The nanobody studied here covers a patch of helices and loops on BrxF, a P-loop-containing protein of the bacterial BREX-3 system. The patch combines a hydrophobic helix face with loops bearing prolines and acidic side chains.

Target sequence: MGIIIKSNMLAAEKDTYRLLVYCSAPSNIRDNAISINTKLAEKLLPLKPSRRTIRLEKCFNEIIDSIPEKSVIKDIDVLFNPDYKIDVFKMLTVSCKRKKFDLIWSGKLEDNSLVYSEEGLPDYHKYEIDCYDIVCVV

Starting nanobody: EVQLQASGGGLVQAGGSLRLSCAASRSIFNFLMIGWYRQAPGKQRELVASIFLFASPHYPDSVKGRFAISRDNAENTVYLQMNSLKPEDTAVYYCNTRENVTRRFWGQGTQVTVSS

The two are predicted to dock like this:
Amino acid sequence: MGIIIKSNMLAAEKDTYRLLVYCSAPSNIRDNAISINTKLAEKLLPLKPSRRTIRLEKCFNEIIDSIPEKSVIKDIDVLFNPDYKIDVFKMLTVSCKRKKFDLIWSGKLEDNSLVYSEEGLPDYHKYEIDCYDIVCVV
Amino acid sequence: EVQLQASGGGLVQAGGSLRLSCAASRSIFNFLMIGWYRQAPGKQRELVASIFLFASPHYPDSVKGRFAISRDNAENTVYLQMNSLKPEDTAVYYCNTRENVTRRFWGQGTQVTVSS
């Protein structure tokens, strides 16, 4: 079950195996985070469009395998592609249990939900925090 | 910073065609989304075509089958082919691009007028 904590409570939070989602990150964390969009695009571009959805999770996991344990990642917008029809946070939580990473969230946190993009756009998604094994930091 | 210049508007008879162009001041190859919006007098701005990185184009039902968005990454240019134009398509057309979910850029509009 997902929870929301304030940043001043992060050091007291002892459960570090769950996906940590920064809804607001200090500049030193943000500046040192590893951007995913370009790396993922490079792995998907050589594939035929019809294969990109099938290979998406594998491509993402290859990137995670190539970076240090407990890295912070950012810029995951490619995962929200309207053609892929995946549950991004389900994929992220599974991947995080394989090899630990933290995430800087570039979307919004509204009413206990992580919200990507805007209602009416093809890439709009809303993720109820309670449905995922995550810790959101505000 | 990205600057966008839309062009190709004009006056055309119903049933005719126009091709709009939107030139970007730098590479938009890895940008999340490129789209065309329109705004008719007294109405809200509406999305009429979009293409997301590695995705199929998307169109609302009002223009589906008549409009086609495309891009030329080498020229940093986005196109909107508009066929079978109707007087209801009369509007100012704007191109828009999103580098990511939080950063978006708008071009100046180009007027399209479809006479009956």

Every structure and effect on binding described here comes from computation rather than experiment. Residues are numbered sequentially along each chain, not by an antibody scheme.

At the start, the binder's CDR2 sets Phe52 against the target's Pro82, Pro122 and Asp123, and Phe54 against the helical residues Ala41, Leu44, Leu45 and Arg52. In CDR3, Arg98 and Arg104 form salt bridges with the target's Asp123 and Glu118, respectively. Each step is compared with the working design, the best so far.

How does Phe52Asn, in CDR2, compare with the starting design?

Prediction: It probably underperforms. Asparagine hydrogen-bonds to the target's Asn81 but gives up the ring's contacts, and neighbouring binder residues lose backbone hydrogen bonds to Asn81 and Asp83. A small polar group seems a poor replacement for broad packing, so Phe52 stays.

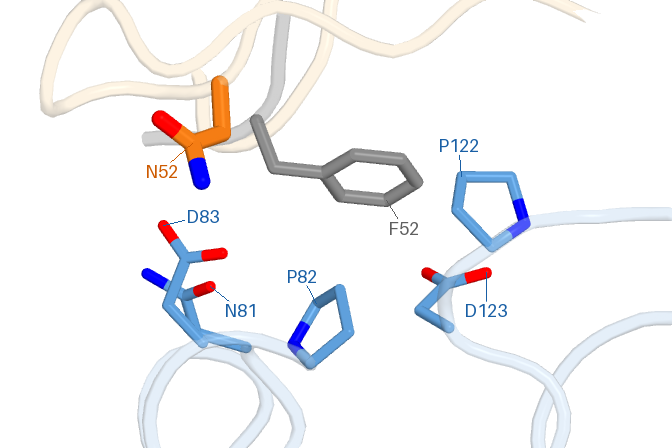
Phe52Asn, with the old side chain gray, the new one orange, and target residues including Asn81, Pro82 and Asp123 blue. Throughout, dashed lines are the polar contacts of just the one model drawn; the description keeps to bonds found in a majority of the models.

Is Asn100Thr, in CDR3, likely to strengthen binding?

Prediction: No, it is probably neutral. Asparagine only grazes the target's Asp77, and threonine just brushes Asp77 and Asn37. The substitution is not kept.

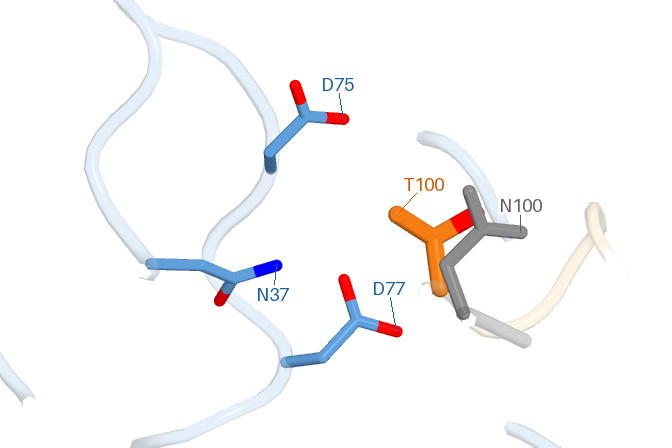
Asn100Thr beside the target's Asn37, Asp75 and Asp77.

Does Ser56Arg/His58Asp, in CDR2, reduce affinity?

Prediction: Yes, computed affinity falls. Ser56 hydrogen-bonds to the target's Asp83 and His58 rests on Pro82 and Pro122, whereas the variant cannot be placed reliably. Arginine's bulk or aspartate's charge near an acidic surface could be responsible, and both are dropped.

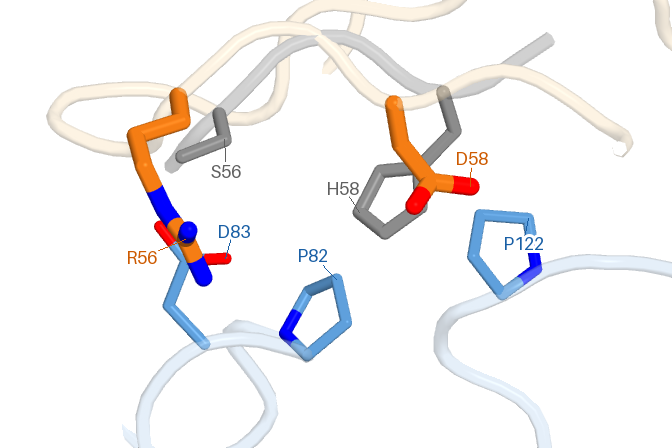
Ser56Arg/His58Asp with the target's Pro82, Asp83 and Pro122.

If Arg104Asn were made in CDR3, would binding suffer?

Prediction: No, it is expected to hold steady. The salt bridge to the target's Glu118 disappears, and asparagine finds no lasting partner. Perhaps competition from water makes that bridge worth little. With nothing gained, Arg104 remains.

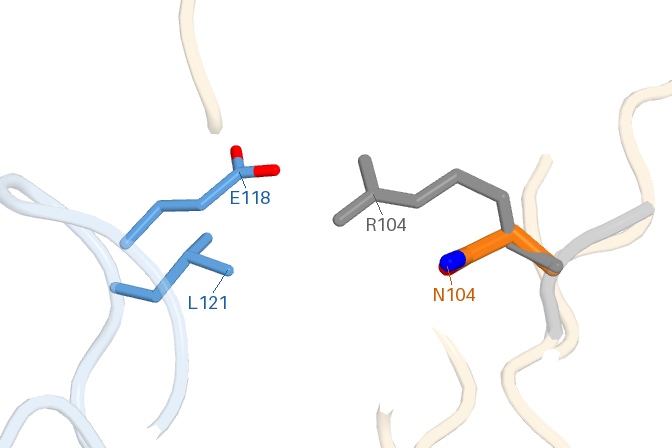
Arg104Asn near the target's Glu118 and Leu121.

Would you expect Met33Trp, in CDR1, to loosen the binder's hold?

Prediction: No, the modelled hold tightens. Methionine has no consistent contact, while tryptophan reaches the target's Leu121, Pro122 and Asp123. The binder's Phe52 also trades Pro122 for Phe80 and Asn81. The large indole plausibly covers loop surface that methionine leaves open, and Trp33 joins the working design.

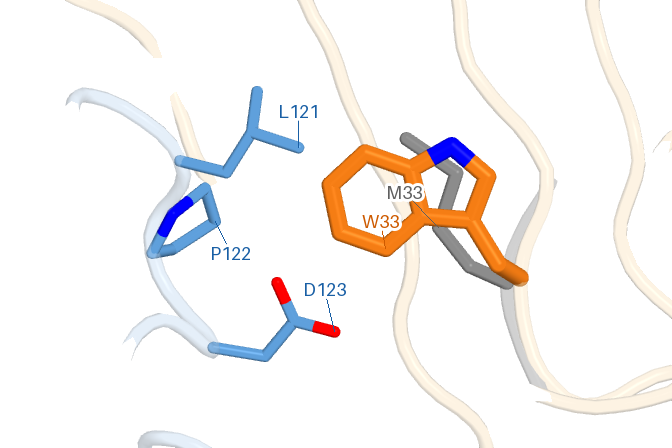
Met33Trp with the target's Leu121, Pro122 and Asp123.

Will Phe54Leu/Glu99Leu, in CDR2 and CDR3, let the binder engage more strongly?

Prediction: No, less strongly in the model. Leu54 touches the target's Ala41 and Leu44, with a backbone hydrogen bond to Asn81, but misses Leu45 and Arg52. Binder position 99 makes no stable contact either way, and Phe52 gains the target's Asp77. This step cannot apportion the loss, and the pair is discarded.

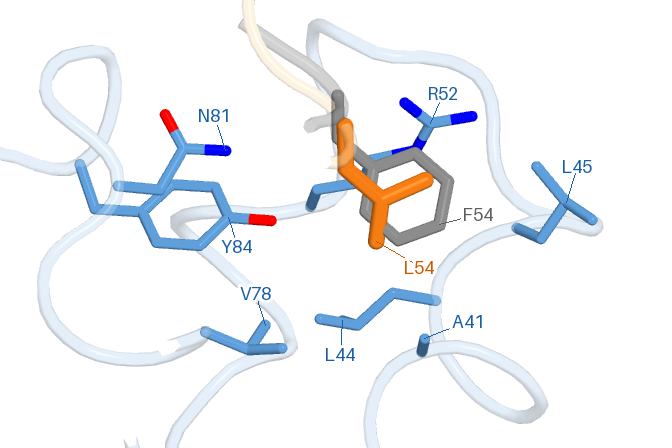
Phe54Leu among the target's Ala41, Leu44, Leu45 and Arg52.

How does Phe54Leu alone compare with the working design?

Prediction: It probably falls short. Leucine meets the target's Ala41, Leu44 and Leu45, and its backbone bonds to Asn81, but the Arg52 contact is gone. In this setting the ring's longer reach appears useful, and the substitution is not adopted.

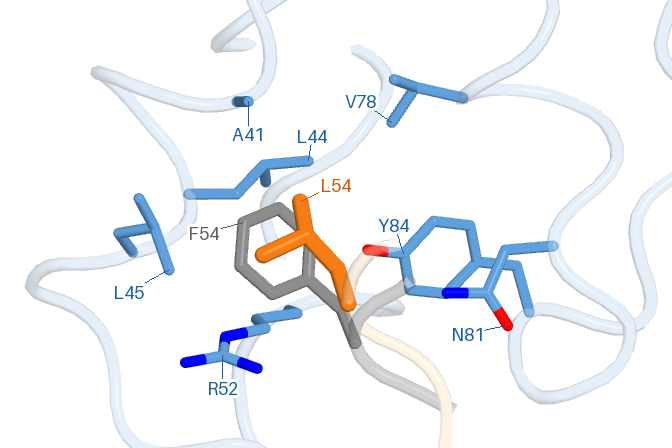
Phe54Leu with the target's Ala41, Leu44, Leu45, Arg52 and Asn81.

Is Leu32Val/Phe54Leu, in CDR1 and CDR2, likely to strengthen binding?

Prediction: Yes, and the computed gain is large. Val32 lies against the target's Asp77 as leucine does, while Leu54 contacts Ala41 and Leu44 and bonds to Asn81 through its backbone. The binder's Phe52 gains Asp77, and its Thr102 gains Ser106. Since Phe54Leu alone does worse, Val32 makes the difference here, perhaps because a shorter side chain lets the loops settle closer. Whether it would help without Leu54 is untested. Both are carried forward.

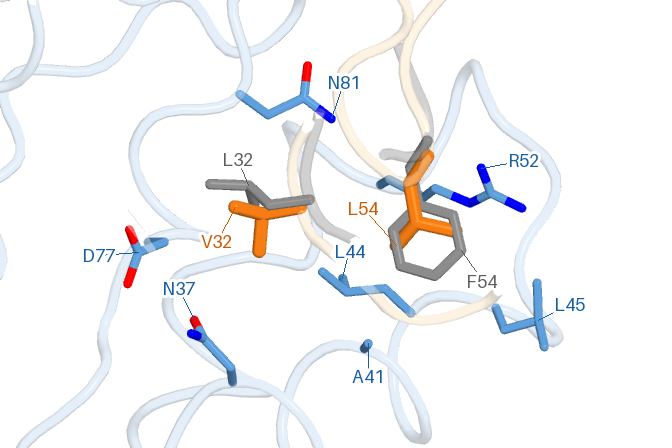
Leu32Val/Phe54Leu with the target's Ala41, Leu44, Asp77 and Asn81.

Does Asn100Thr reduce the affinity of this new working design?

Prediction: No, predicted affinity stays about the same. Threonine leans on the target's Asp75, where asparagine only skims Asn37, Asp75 and Asp77. The closer contact brings no clear benefit, so Asn100 stays.

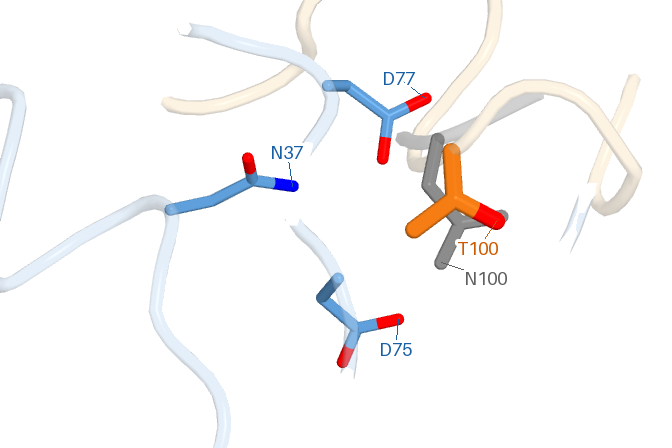
Asn100Thr near the target's Asn37, Asp75 and Asp77.

If Ser50Trp were made in CDR2, would binding suffer?

Prediction: Yes, modelled binding suffers greatly. Serine lightly touches the target's Pro122, and the tryptophan variant has no dependable bound arrangement. There may be no room for an indole here. Ser50 is retained.

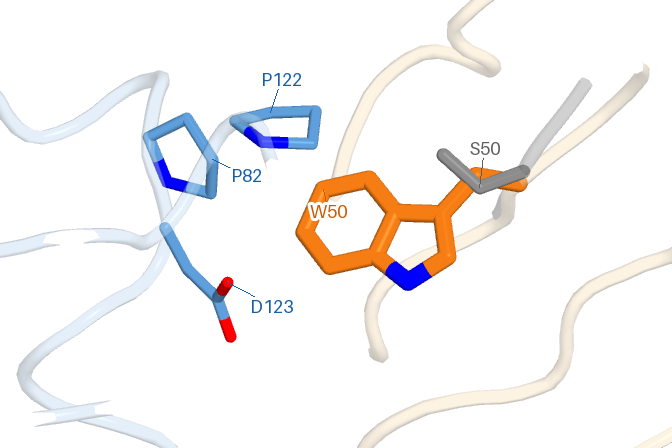
Ser50Trp with the target's Pro82, Pro122 and Asp123.

Would you expect Asn100Ser to loosen the binder's hold?

Prediction: Yes, the computed hold loosens. Of asparagine's glancing contacts with the target's Asn37, Asp75 and Asp77, serine keeps only the last. Such faint changes do not readily explain the loss. Serine is set aside.

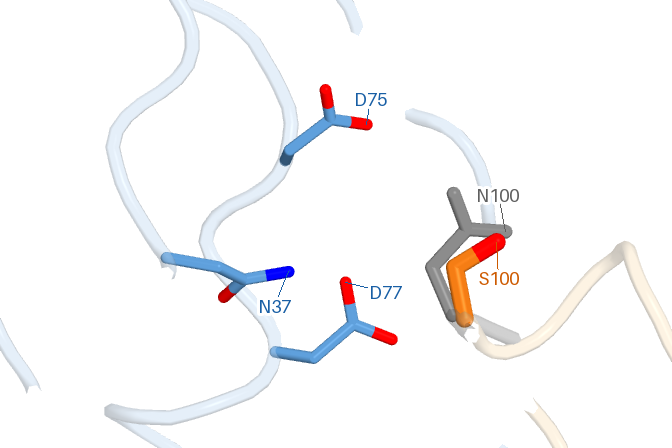
Asn100Ser beside the target's Asn37, Asp75 and Asp77.

Will Phe52Tyr let the binder engage more strongly?

Prediction: No, it is expected to engage far less strongly. Phe52 now nestles among the target's Asp77, Phe80, Asn81, Pro82 and Asp123, and the tyrosine variant cannot be positioned with confidence. The added hydroxyl may crowd this site or be buried without a partner. Phe52 stays.

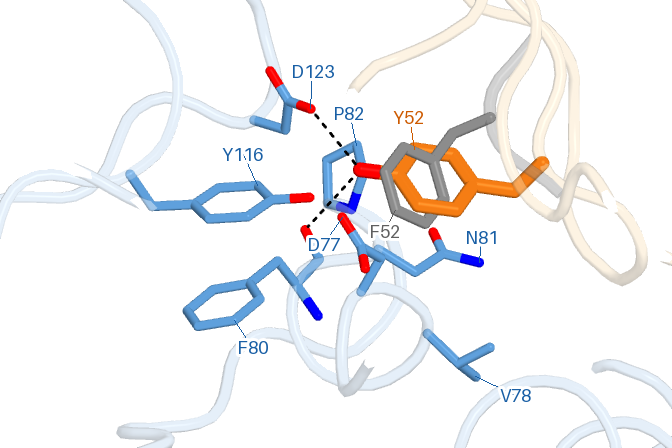
Phe52Tyr among the target's Asp77, Phe80, Asn81, Pro82 and Asp123.

How does Asn30Gln/Phe52Pro, in CDR1 and CDR2, compare with the working design?

Prediction: It probably underperforms by a wide margin. Gln30 loses a faint contact with the target's Thr38, and Pro52 merely grazes Asn81 and Pro82. The binder's Phe29 picks up Ala41 and Leu45 and its Val32 picks up Asn37, while its Thr102 leaves Ser106. Losing the aromatic ring is the likelier cause, though this step does not isolate it. Neither substitution is kept.

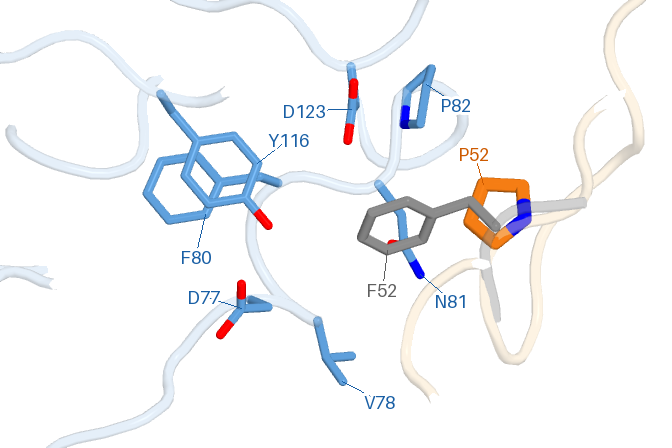
Phe52Pro with the target's Asp77, Phe80, Asn81 and Pro82.

Is Ser50Pro likely to strengthen binding?

Prediction: No, predicted binding weakens sharply. Serine's light touch on the target's Pro122 gives way to an uncertain placement of the binder. Proline restricts the backbone and removes an amide hydrogen, which might distort the base of CDR2. Ser50 remains.

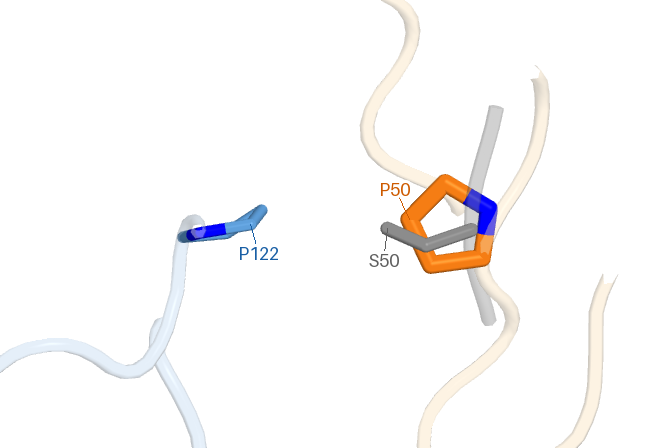
Ser50Pro beside the target's Pro122.

Does Leu54Ile reduce affinity?

Prediction: Yes, computed affinity drops steeply. Leucine sits against the target's Ala41 and Leu44 with a backbone hydrogen bond to Asn81, but its isomer yields no trustworthy complex. Branching next to the backbone may disturb that fit, so Leu54 stays.

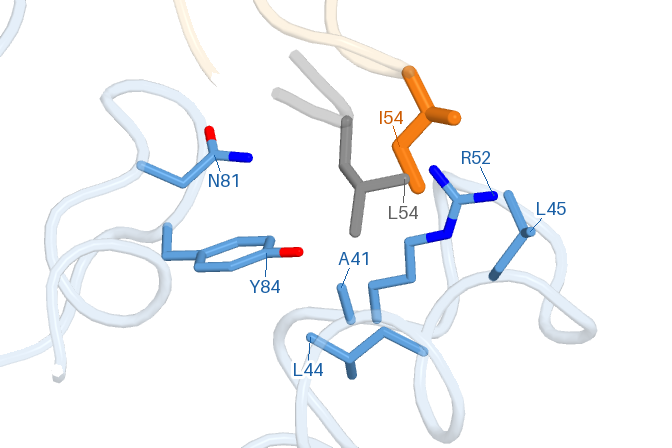
Leu54Ile, laid onto the earlier design's pose, with the target's Ala41, Leu44 and Asn81.

If Thr102Ser were made in CDR3, would binding suffer?

Prediction: No, it is expected to improve. Serine keeps threonine's contact with the target's Ser106, while the binder's Arg98 gains a salt bridge to Glu118 and its Val101 reaches Ser117. Removing a methyl group may let CDR3 lie closer. Ser102 is kept.

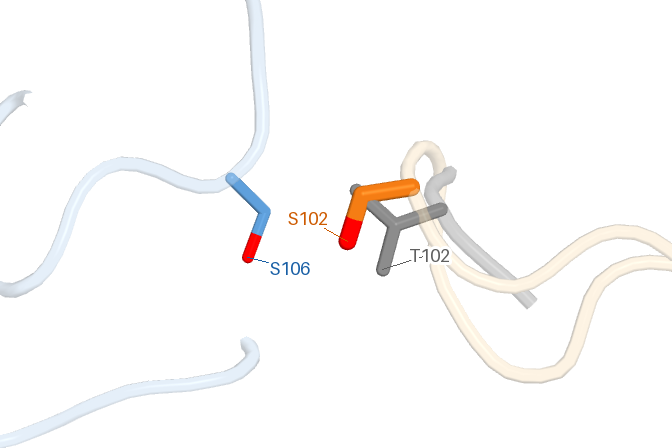
Thr102Ser beside the target's Ser106.

The best design overall carries Leu32Val/Met33Trp/Phe54Leu/Thr102Ser. It is predicted to bind far better than the starting nanobody, and its interface is modelled with confidence.

Final sequence: EVQLQASGGGLVQAGGSLRLSCAASRSIFNFVWIGWYRQAPGKQRELVASIFLLASPHYPDSVKGRFAISRDNAENTVYLQMNSLKPEDTAVYYCNTRENVSRRFWGQGTQVTVSS

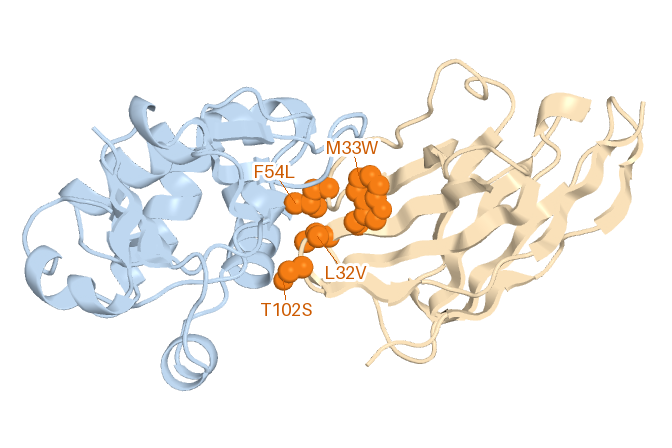
The whole final complex, with the target pale blue, the binder pale orange and the side chains that differ from the start as orange spheres.

Against BrxF, the predictions favor a binder with an aromatic centre: Phe52 among the target's Asp77, Phe80, Asn81, Pro82 and Asp123, and Trp33 over Pro122 and Asp123. They favor Leu54 against the target's Ala41 and Leu44 when it is paired with the compact Val32, alongside CDR2 backbone hydrogen bonds to Asn81 and Asp83. In CDR3 they favor a small Ser102 by the target's Ser106, with Val101 against Tyr116 and Ser117, and Arg98 bridging to Glu118 and Asp123. The binder's Arg104 appears replaceable by asparagine, and its position 100 accepts asparagine or threonine but does worse with serine.

On the binder, the predictions disfavor tryptophan or proline at 50, every tested replacement of Phe52, isoleucine at 54 and the Ser56Arg/His58Asp pair. Shape seems to count as much as chemical class, since even an added hydroxyl or a shifted methyl group can carry a large predicted cost.